Q: The target is the acyl carrier protein of Syntrophus aciditrophicus: MTLEEKIIEIIVDQLEVTAEECVPEASFINDLGADSLDLAELLLEMEDTFDVEISTEDLKKIRKIQDVIDYLKVRNVTWD

The starting antibody Fv, numbered sequentially along each chain, is: VH: QVQLQESGPGLVKPSQTLSLTCSFSGFSRSPEHAIFGWIRQPSGKGLEWLALIFTVDNKEYNPSLKSRLTISKDTSKNQVSLKITSVTAADTAVYFCARIANHSFAYWGQGTLVTVSS VL: DIQMTQSTSSLSASVGDRVTITCRASQRIGNSLAWYQQKPGKAVKLLIYYTSRLQSGVPSRFSGSGSGTDYTLTISSLQQEDFATYFCQQSSGEQFTFGQGTKLEIK

Predicted structure:
């Protein structure tokens, strides 16, 4: 399972969306139906799963699926 | 184990500010982004949500009480605090703190009774 | 604001009974419906979140269902320790509202 596949798996489970909806340009709020609490809970799950700490400033910049992917790749997070 | 414990003054006079503290423990990861809330219950009545806090800069309040409420979080002390200004007898209640997960209050403290009386 | 109504304030039942507690929203809500158990002198316990998901450590005799505006908590075989007050709760737009509670008493 790739890093991207694991990210999508978490989003599908947390937001009850389909994997097909989880395209890189999909906005959590506008496209996937998340509210601010959903996003906060999702990012907490990402921190726990990937053993990273997302700063409050960086949290504000994460708006779409590609932003999460980019954030983790810059930090050299791998999966599997 | 997540554990939460409320601390409050017990008795507060009308027009004063009610200050509550919630001490928490049992988190395996930094509590900086853990989500906490406050709920109250007047005697023999239902539950009323008061506030939640994501981060020091990201908070939400019950709209009917927003002008009187301040929530804050101090992760260095493992504490969440709530202030309610200009209290009246209507603010007499048991006050609970809770950790939020999955849009729910997943872990609750035991509650602390606050009585507003002259 | 979304109001949550538990039409029954008190319900009498016997050990072994199947019990259903209902909760109705004033408008359609998402799946973020939770159920709580409260006993005097005890911490409030989360039972069900996201309408039907069982919280860790909660007995499997508890279940939740519903959609739209109508939601139920079911206890399939009532135990002595299940006599308590039960609250539903919805969340929407980072706001939370509770039903007024249903007290489950010994018949």
């Amino acid at each position: 399972m790739t890093l991207e596949e694991k990210i999508i798996e978490i989003i599908v489970d947390q937001l009850e969306v389909t994997a097909e909806e989880c395209v890189p340009e999909a906005s959590f709020i506008n496209d996937l139906g998340a509210d601010s609490l959903d996003l906060a809970e999702l990012l907490l799950e990402m921190e726990d799963t990937f053993d990273v700490e997302i700063s409050t400033e960086d949290l504000k910049k994460i708006r779409k699926i590609q932003d999460v992917i980019d954030y983790l790749k810059v930090r050299n997070v791998t999966w599997d | 184990q997540v554990q939460l414990q409320e601390s409050g003054p017990g008795l507060v006079k009308p027009s004063q500010t009610l200050s509550l503290t919630c001490s928490f423990s049992g988190f395996s990861r930094s509590p900086e982004h853990a989500i906490f809330g406050w709920i109250r219950q007047p005697s023999g009545k239902g539950l009323e949500w008061l506030a939640l806090i994501f981060t020091v800069d990201n908070k939400e309040y019950n709209p009917s009480l927003k002008s009187r409420l301040t929530i804050s979080k101090d992760t260095s002390k493992n504490q969440v605090s709530l202030k309610i200004t200009s209290v009246t007898a209507a603010d007499t209640a048991v006050y609970f703190c809770a950790r939020i997960a999955n849009h729910s209050f997943a872990y609750w403290g035991q509650g602390t009774l606050v009585t507003v009386s002259s | 604001d979304i109001q949550m109504t538990q039409s029954t304030s008190s319900l009498s039942a016997s050990v072994g009974d199947r019990v259903t507690i209902t909760c109705r929203a004033s408008q359609r809500i998402g799946n973020s419906l939770a159920w709580y158990q409260q006993k005097p002198g005890k911490a409030v316990k989360l039972l069900i979140y996201y309408t039907s998901r069982l919280q860790s450590g909660v007995p499997s005799r508890f279940s939740g269902s519903g959609s739209g505006t109508d939601y139920t908590l079911t206890i399939s075989s009532l135990q002595q320790e299940d006599f308590a007050t039960y609250f539903c709760q919805q969340s929407s737009g980072e706001q939370f509202t509770f039903g007024q509670g249903t007290k489950l008493e010994i018949k």

A: Every structure and effect on binding here is a computed prediction, not a measurement.

Q: If heavy-chain Ile35 to Asp goes in, is the complex more or less stable?

A: Far less stable, by prediction. Ile35 rests against target Leu37 and Leu44, and the variant cannot be placed reliably. A charge probably suits this hydrophobic patch poorly.

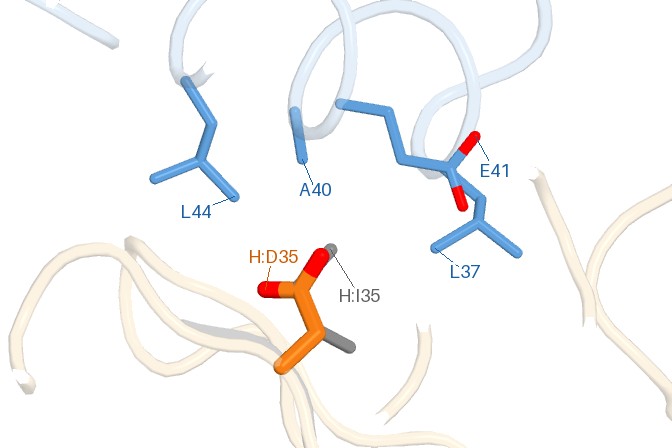
Heavy-chain Ile35 to Asp, overlaid on the earlier pose, with the old side chain gray, the new one orange and target Leu37, Ala40, Glu41 and Leu44 blue. Each close-up shows one of several predicted models, with close polar atoms joined by dashes; the discussion ignores those that don't recur across predictions.

Q: Does heavy-chain Asn102 to Ser improve binding over the current lead?

A: No, predicted binding is on a par. Both residues hydrogen-bond to target Glu41 through their backbone, so the side chain seems to matter little.

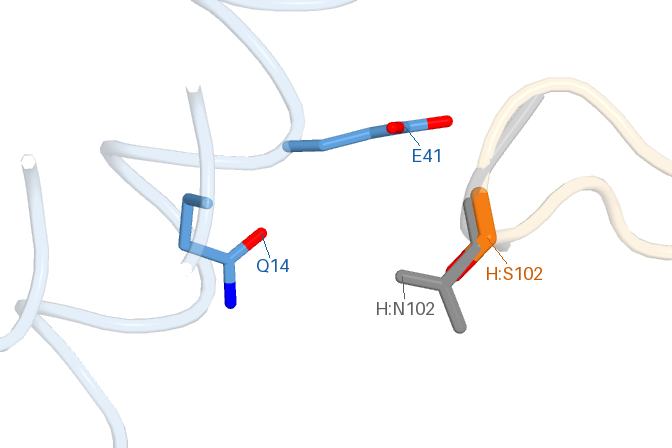
Heavy-chain Asn102 to Ser, with target Gln14 and Glu41.

Q: Gain, loss or no change from heavy-chain Arg29 to Gly with Ala101 to Glu?

A: A predicted loss, with no dependable pose. Glycine cannot keep Arg29's salt bridges to target Asp48 and Asp51, and Glu101 puts an acid where alanine grazes target Glu41. Either could hurt.

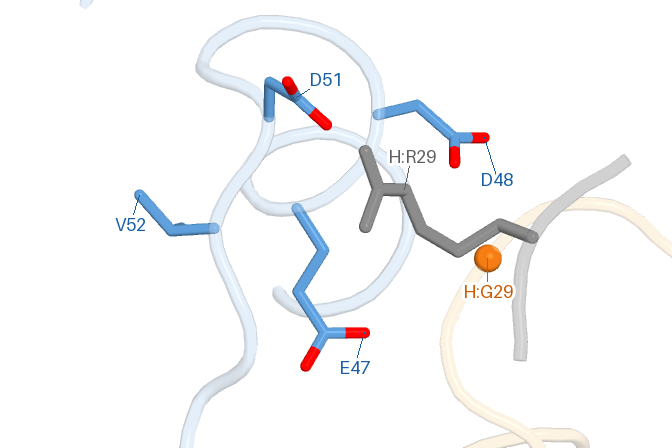
Heavy-chain Arg29 to Gly, with target Glu47, Asp48 and Asp51.

Q: Should I expect heavy-chain Thr55 to Ser with Ile100 to Arg to leave binding intact?

A: Expect a large change for the worse. Thr55 has no steady contact, Ile100 only brushes target Leu37 and Glu41, and the variant's pose is uncertain. Arginine may fit badly, but these contacts don't settle the cause.

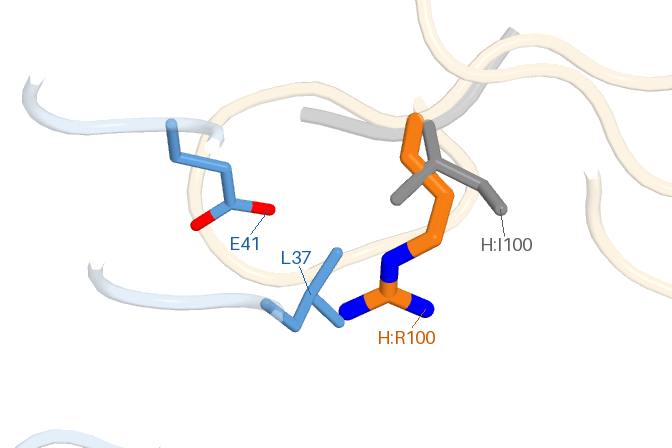
Heavy-chain Ile100 to Arg, overlaid on the earlier pose, with target Leu37 and Glu41.

Q: Is the complex more or less stable with heavy-chain Ser30 to Thr?

A: About equally stable, as modelled. Serine skims target Glu53, while threonine presses against it and hydrogen-bonds to target Glu47. Packing lost elsewhere, at target Ser36 and Leu37, may offset that.

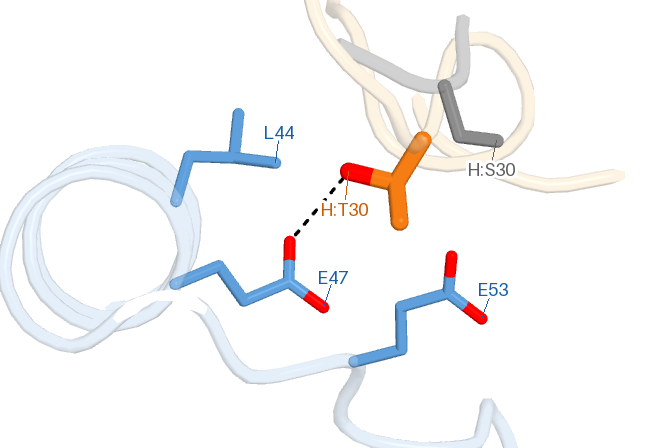
Heavy-chain Ser30 to Thr, with target Glu47 and Glu53.

Q: Does heavy-chain Phe54 to Ile with light-chain Asn31 to Arg improve binding?

A: Yes, predicted binding improves, and this becomes the current lead. Isoleucine keeps phenylalanine's contact with target Leu37 but drops Ala40. Arginine turns a hydrogen bond with target Glu16 into a salt bridge and reaches the target's Gln14 backbone. Charge pairing plausibly helps, though neither edit is isolated.

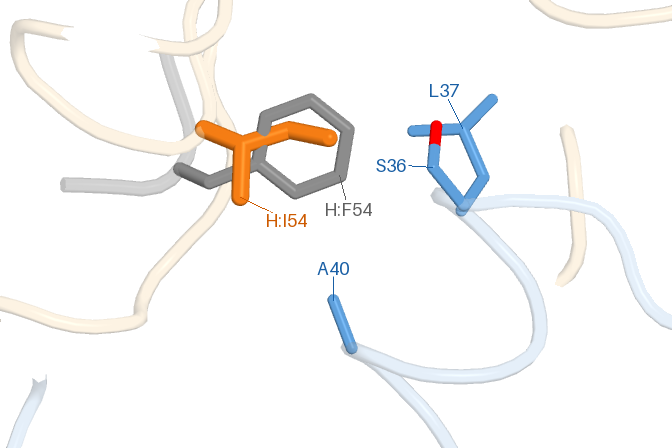
Heavy-chain Phe54 to Ile, with target Ser36, Leu37 and Ala40.

Q: Gain, loss or no change from heavy-chain His33 to Asn?

A: No appreciable change is predicted, so histidine stays. Asparagine keeps the hydrogen bonds to the target's Glu47 and Ile54 backbone, trading some packing for another bond to target Thr56.

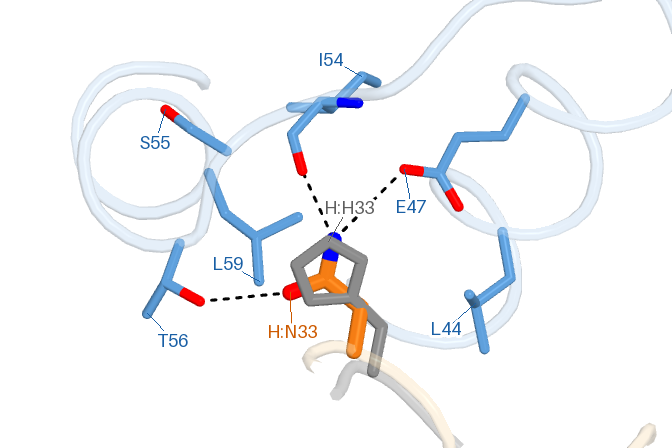
Heavy-chain His33 to Asn, with target Leu44, Glu47, Ile54 and Thr56.

Q: Should heavy-chain Glu60 to Phe leave binding intact, or change it?

A: Change it for the better, by prediction, so the edit joins the current lead. Glutamate has no steady contact, whereas phenylalanine lies against target Ser36. Removing a negative charge near so acidic a target may also help.

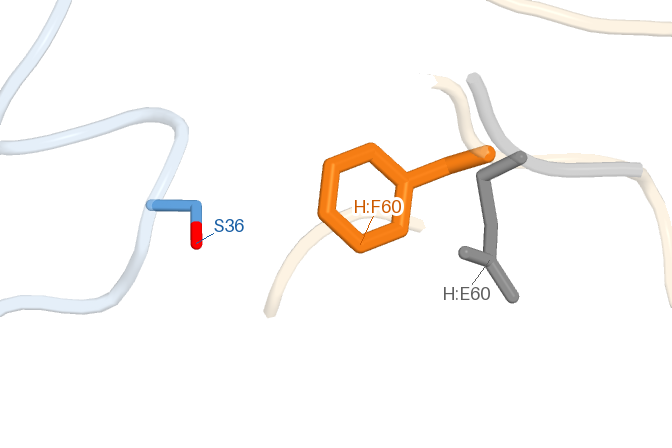
Heavy-chain Glu60 to Phe, with target Ser36.

Q: If heavy-chain Arg29 to Glu and Asn58 to Val go in, is the complex more or less stable?

A: Less stable, as computed. Glu29 loses arginine's contacts, including the salt bridge to target Asp51. Position 58 goes from grazing target Ser36 to packing against Leu43, and the pose shifts. Repulsion at position 29 is a likely cause, but the edits aren't separated.

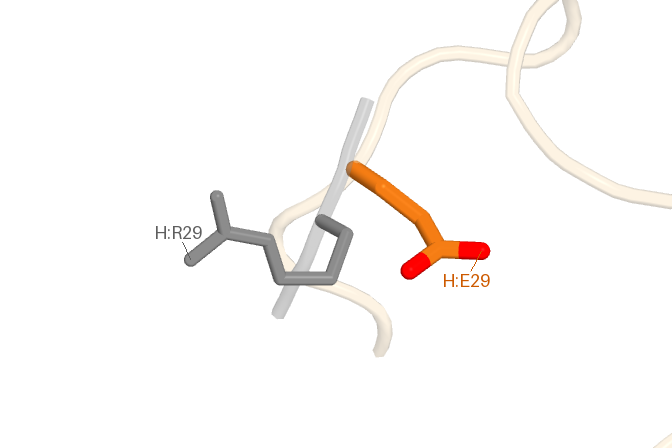
Heavy-chain Arg29 to Glu, with the old binder overlaid on the new pose and no target residue near enough to draw.

Q: Does light-chain Glu94 to Ser improve on the current lead?

A: No, predicted binding declines. Despite the like charge, glutamate packs against target Asp35, and it also touches and hydrogen-bonds to target Ser36. Serine makes only a hydrogen bond to the target's Leu37 backbone.

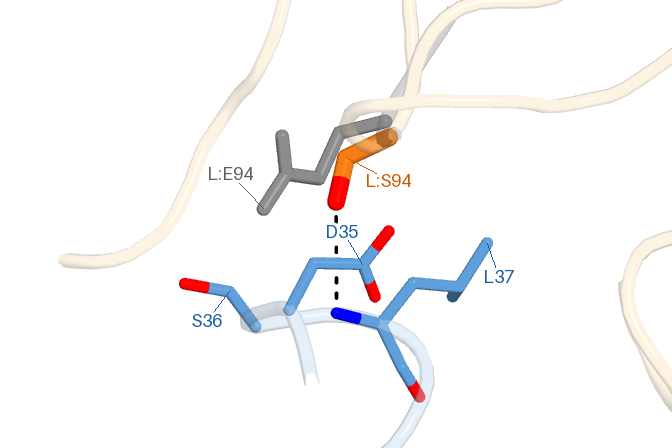
Light-chain Glu94 to Ser, with target Asp35, Ser36 and Leu37.

Q: Gain, loss or no change from heavy-chain Asn102 to His with His103 to Tyr?

A: Essentially no predicted change, and neither is kept. Both backbone hydrogen bonds to target Glu41 survive. Tyrosine loses histidine's side-chain bond to that residue, but still covers target Leu37 and bonds to Asp38, suggesting that another polar ring can serve.

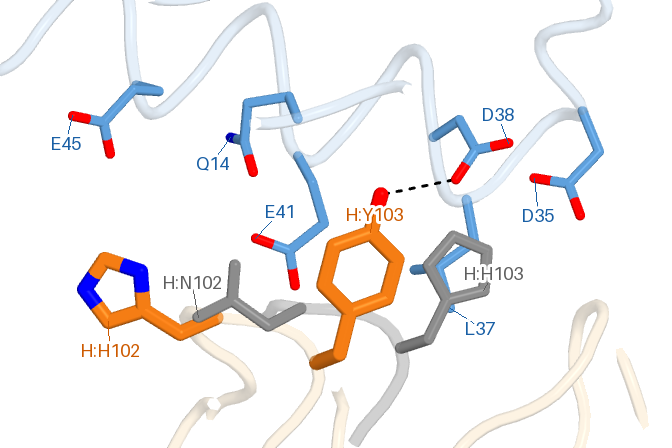
Heavy-chain Asn102 to His and His103 to Tyr, with target Leu37, Asp38 and Glu41.

Q: Should I expect heavy-chain Asp57 to Gln to leave binding intact?

A: Expect a change for the worse. Aspartate forms a salt bridge with target Lys60, while glutamine finds no steady partner. An acid apparently suits this positive spot on a mostly negative protein.

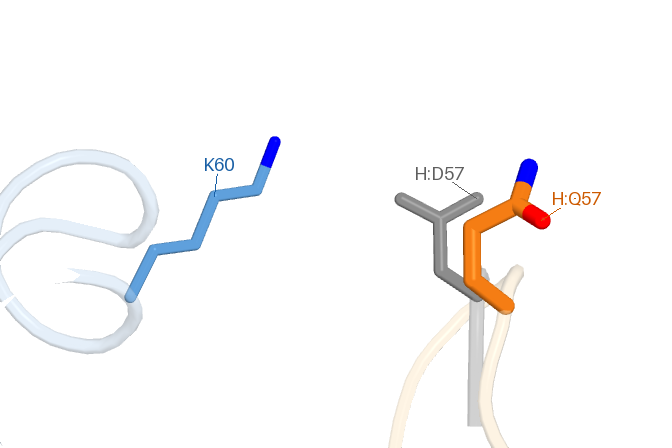
Heavy-chain Asp57 to Gln, with target Lys60.

Q: Is the complex more or less stable with heavy-chain Ala101 to Arg?

A: More stable, by prediction, and the edit joins the current lead. Alanine hardly reaches target Glu41. Arginine forms salt bridges with target Glu41, Glu45 and Asp48 and lies against Leu44. Its length and charge seem to match this acidic helix face, outweighing contacts that heavy-chain His33 loses.

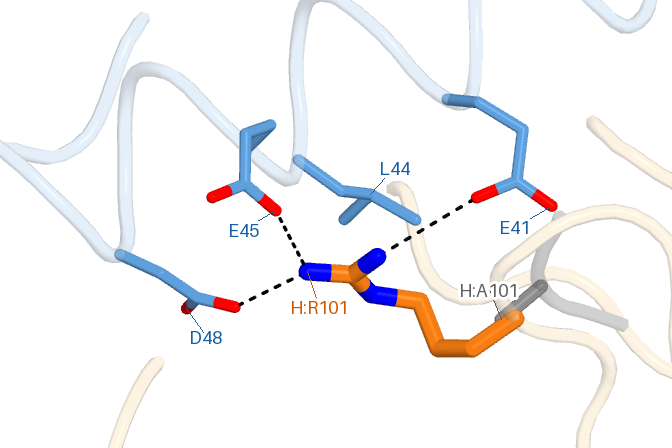
Heavy-chain Ala101 to Arg, with target Glu41, Leu44, Glu45 and Asp48.

Q: Does light-chain Arg31 to Lys improve binding?

A: No, modelled binding is comparable, and arginine stays. Lysine keeps the salt bridge to target Asp13 but loses the one to Glu16, so a long positive side chain may be enough.

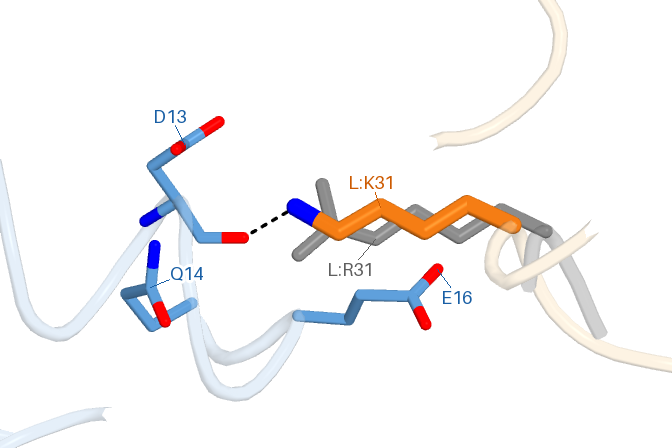
Light-chain Arg31 to Lys, with target Asp13, Gln14 and Glu16.

Q: Gain, loss or no change from light-chain Gly93 to Leu?

A: No real change is predicted, so glycine stays. Both residues only graze target Asp35.

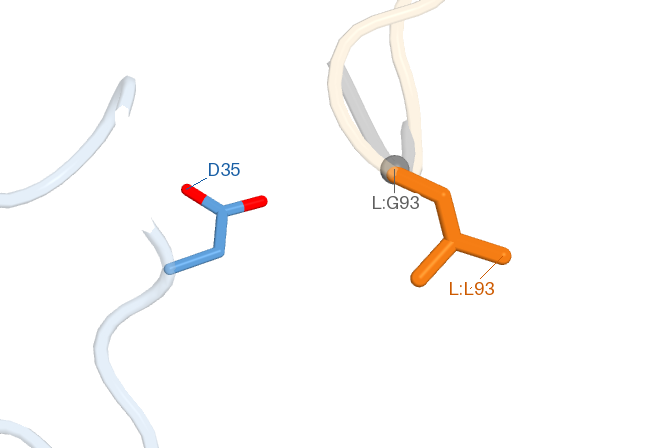
Light-chain Gly93 to Leu, with target Asp35.

Q: Should heavy-chain Ile54 to Phe with His103 to Leu leave binding intact, or change it?

A: Change it for the worse, as modelled. Phenylalanine trades target Ser36 and Leu37 for Leu44 and Leu59. Leu103 still touches target Leu37 but lacks histidine's hydrogen bonds to Asp38 and Glu41. Either edit could be responsible.

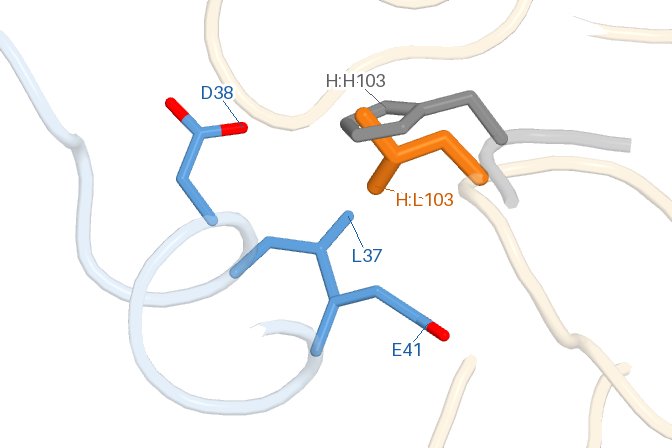
Heavy-chain His103 to Leu, with target Leu37, Asp38 and Glu41.

Q: If light-chain Glu94 to Asn goes in, is the complex more or less stable?

A: About equally stable, by prediction, and glutamate stays. Asparagine exchanges the contacts with target Asp35 and Ser36 for a hydrogen bond to the Leu37 backbone. Serine makes the same exchange in an earlier lead and fares worse, so these contacts don't explain the difference.

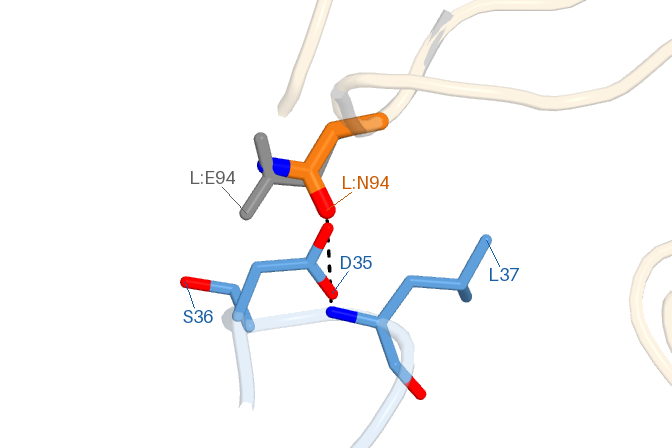
Light-chain Glu94 to Asn, with target Asp35, Ser36 and Leu37.

Q: Which design is best overall?

A: The one carrying heavy-chain Phe54 to Ile, Glu60 to Phe and Ala101 to Arg, plus light-chain Asn31 to Arg. Its predicted binding is far better than the start's, and its interface is confidently modelled.

Its sequence is: VH: QVQLQESGPGLVKPSQTLSLTCSFSGFSRSPEHAIFGWIRQPSGKGLEWLALIITVDNKFYNPSLKSRLTISKDTSKNQVSLKITSVTAADTAVYFCARIRNHSFAYWGQGTLVTVSS VL: DIQMTQSTSSLSASVGDRVTITCRASQRIGRSLAWYQQKPGKAVKLLIYYTSRLQSGVPSRFSGSGSGTDYTLTISSLQQEDFATYFCQQSSGEQFTFGQGTKLEIK

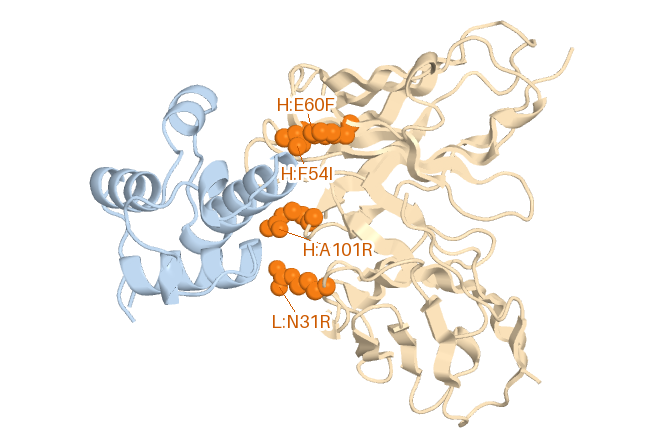
The final complex, with the target pale blue, the binder pale orange and side chains that differ from the start as orange spheres.

Q: What does this target want from a binder?

A: The predictions favor long positive side chains facing its acids: heavy-chain Arg101 at target Glu41, Glu45 and Asp48, heavy-chain Arg29 at target Asp48 and Asp51, and arginine or lysine at light-chain position 31, near target Asp13 and Glu16.

They also favor hydrophobic cover over target Ser36, Leu37, Ala40 and Leu44, supplied by heavy-chain Ile35, Ile54 and Phe60 and light-chain Phe96. Hydrogen-bonding side chains suit heavy-chain positions 33 and 103, while position 102 works through its backbone and tolerates substitution.

They disfavor aspartate at heavy-chain position 35, and variants that remove heavy-chain Arg29 or introduce heavy-chain Arg100, Glu101 or Leu103, though that evidence, apart from position 35, comes from paired edits. Nor do they favor stripping acids indiscriminately: heavy-chain Asp57 does better than glutamine, and light-chain Glu94 better than serine.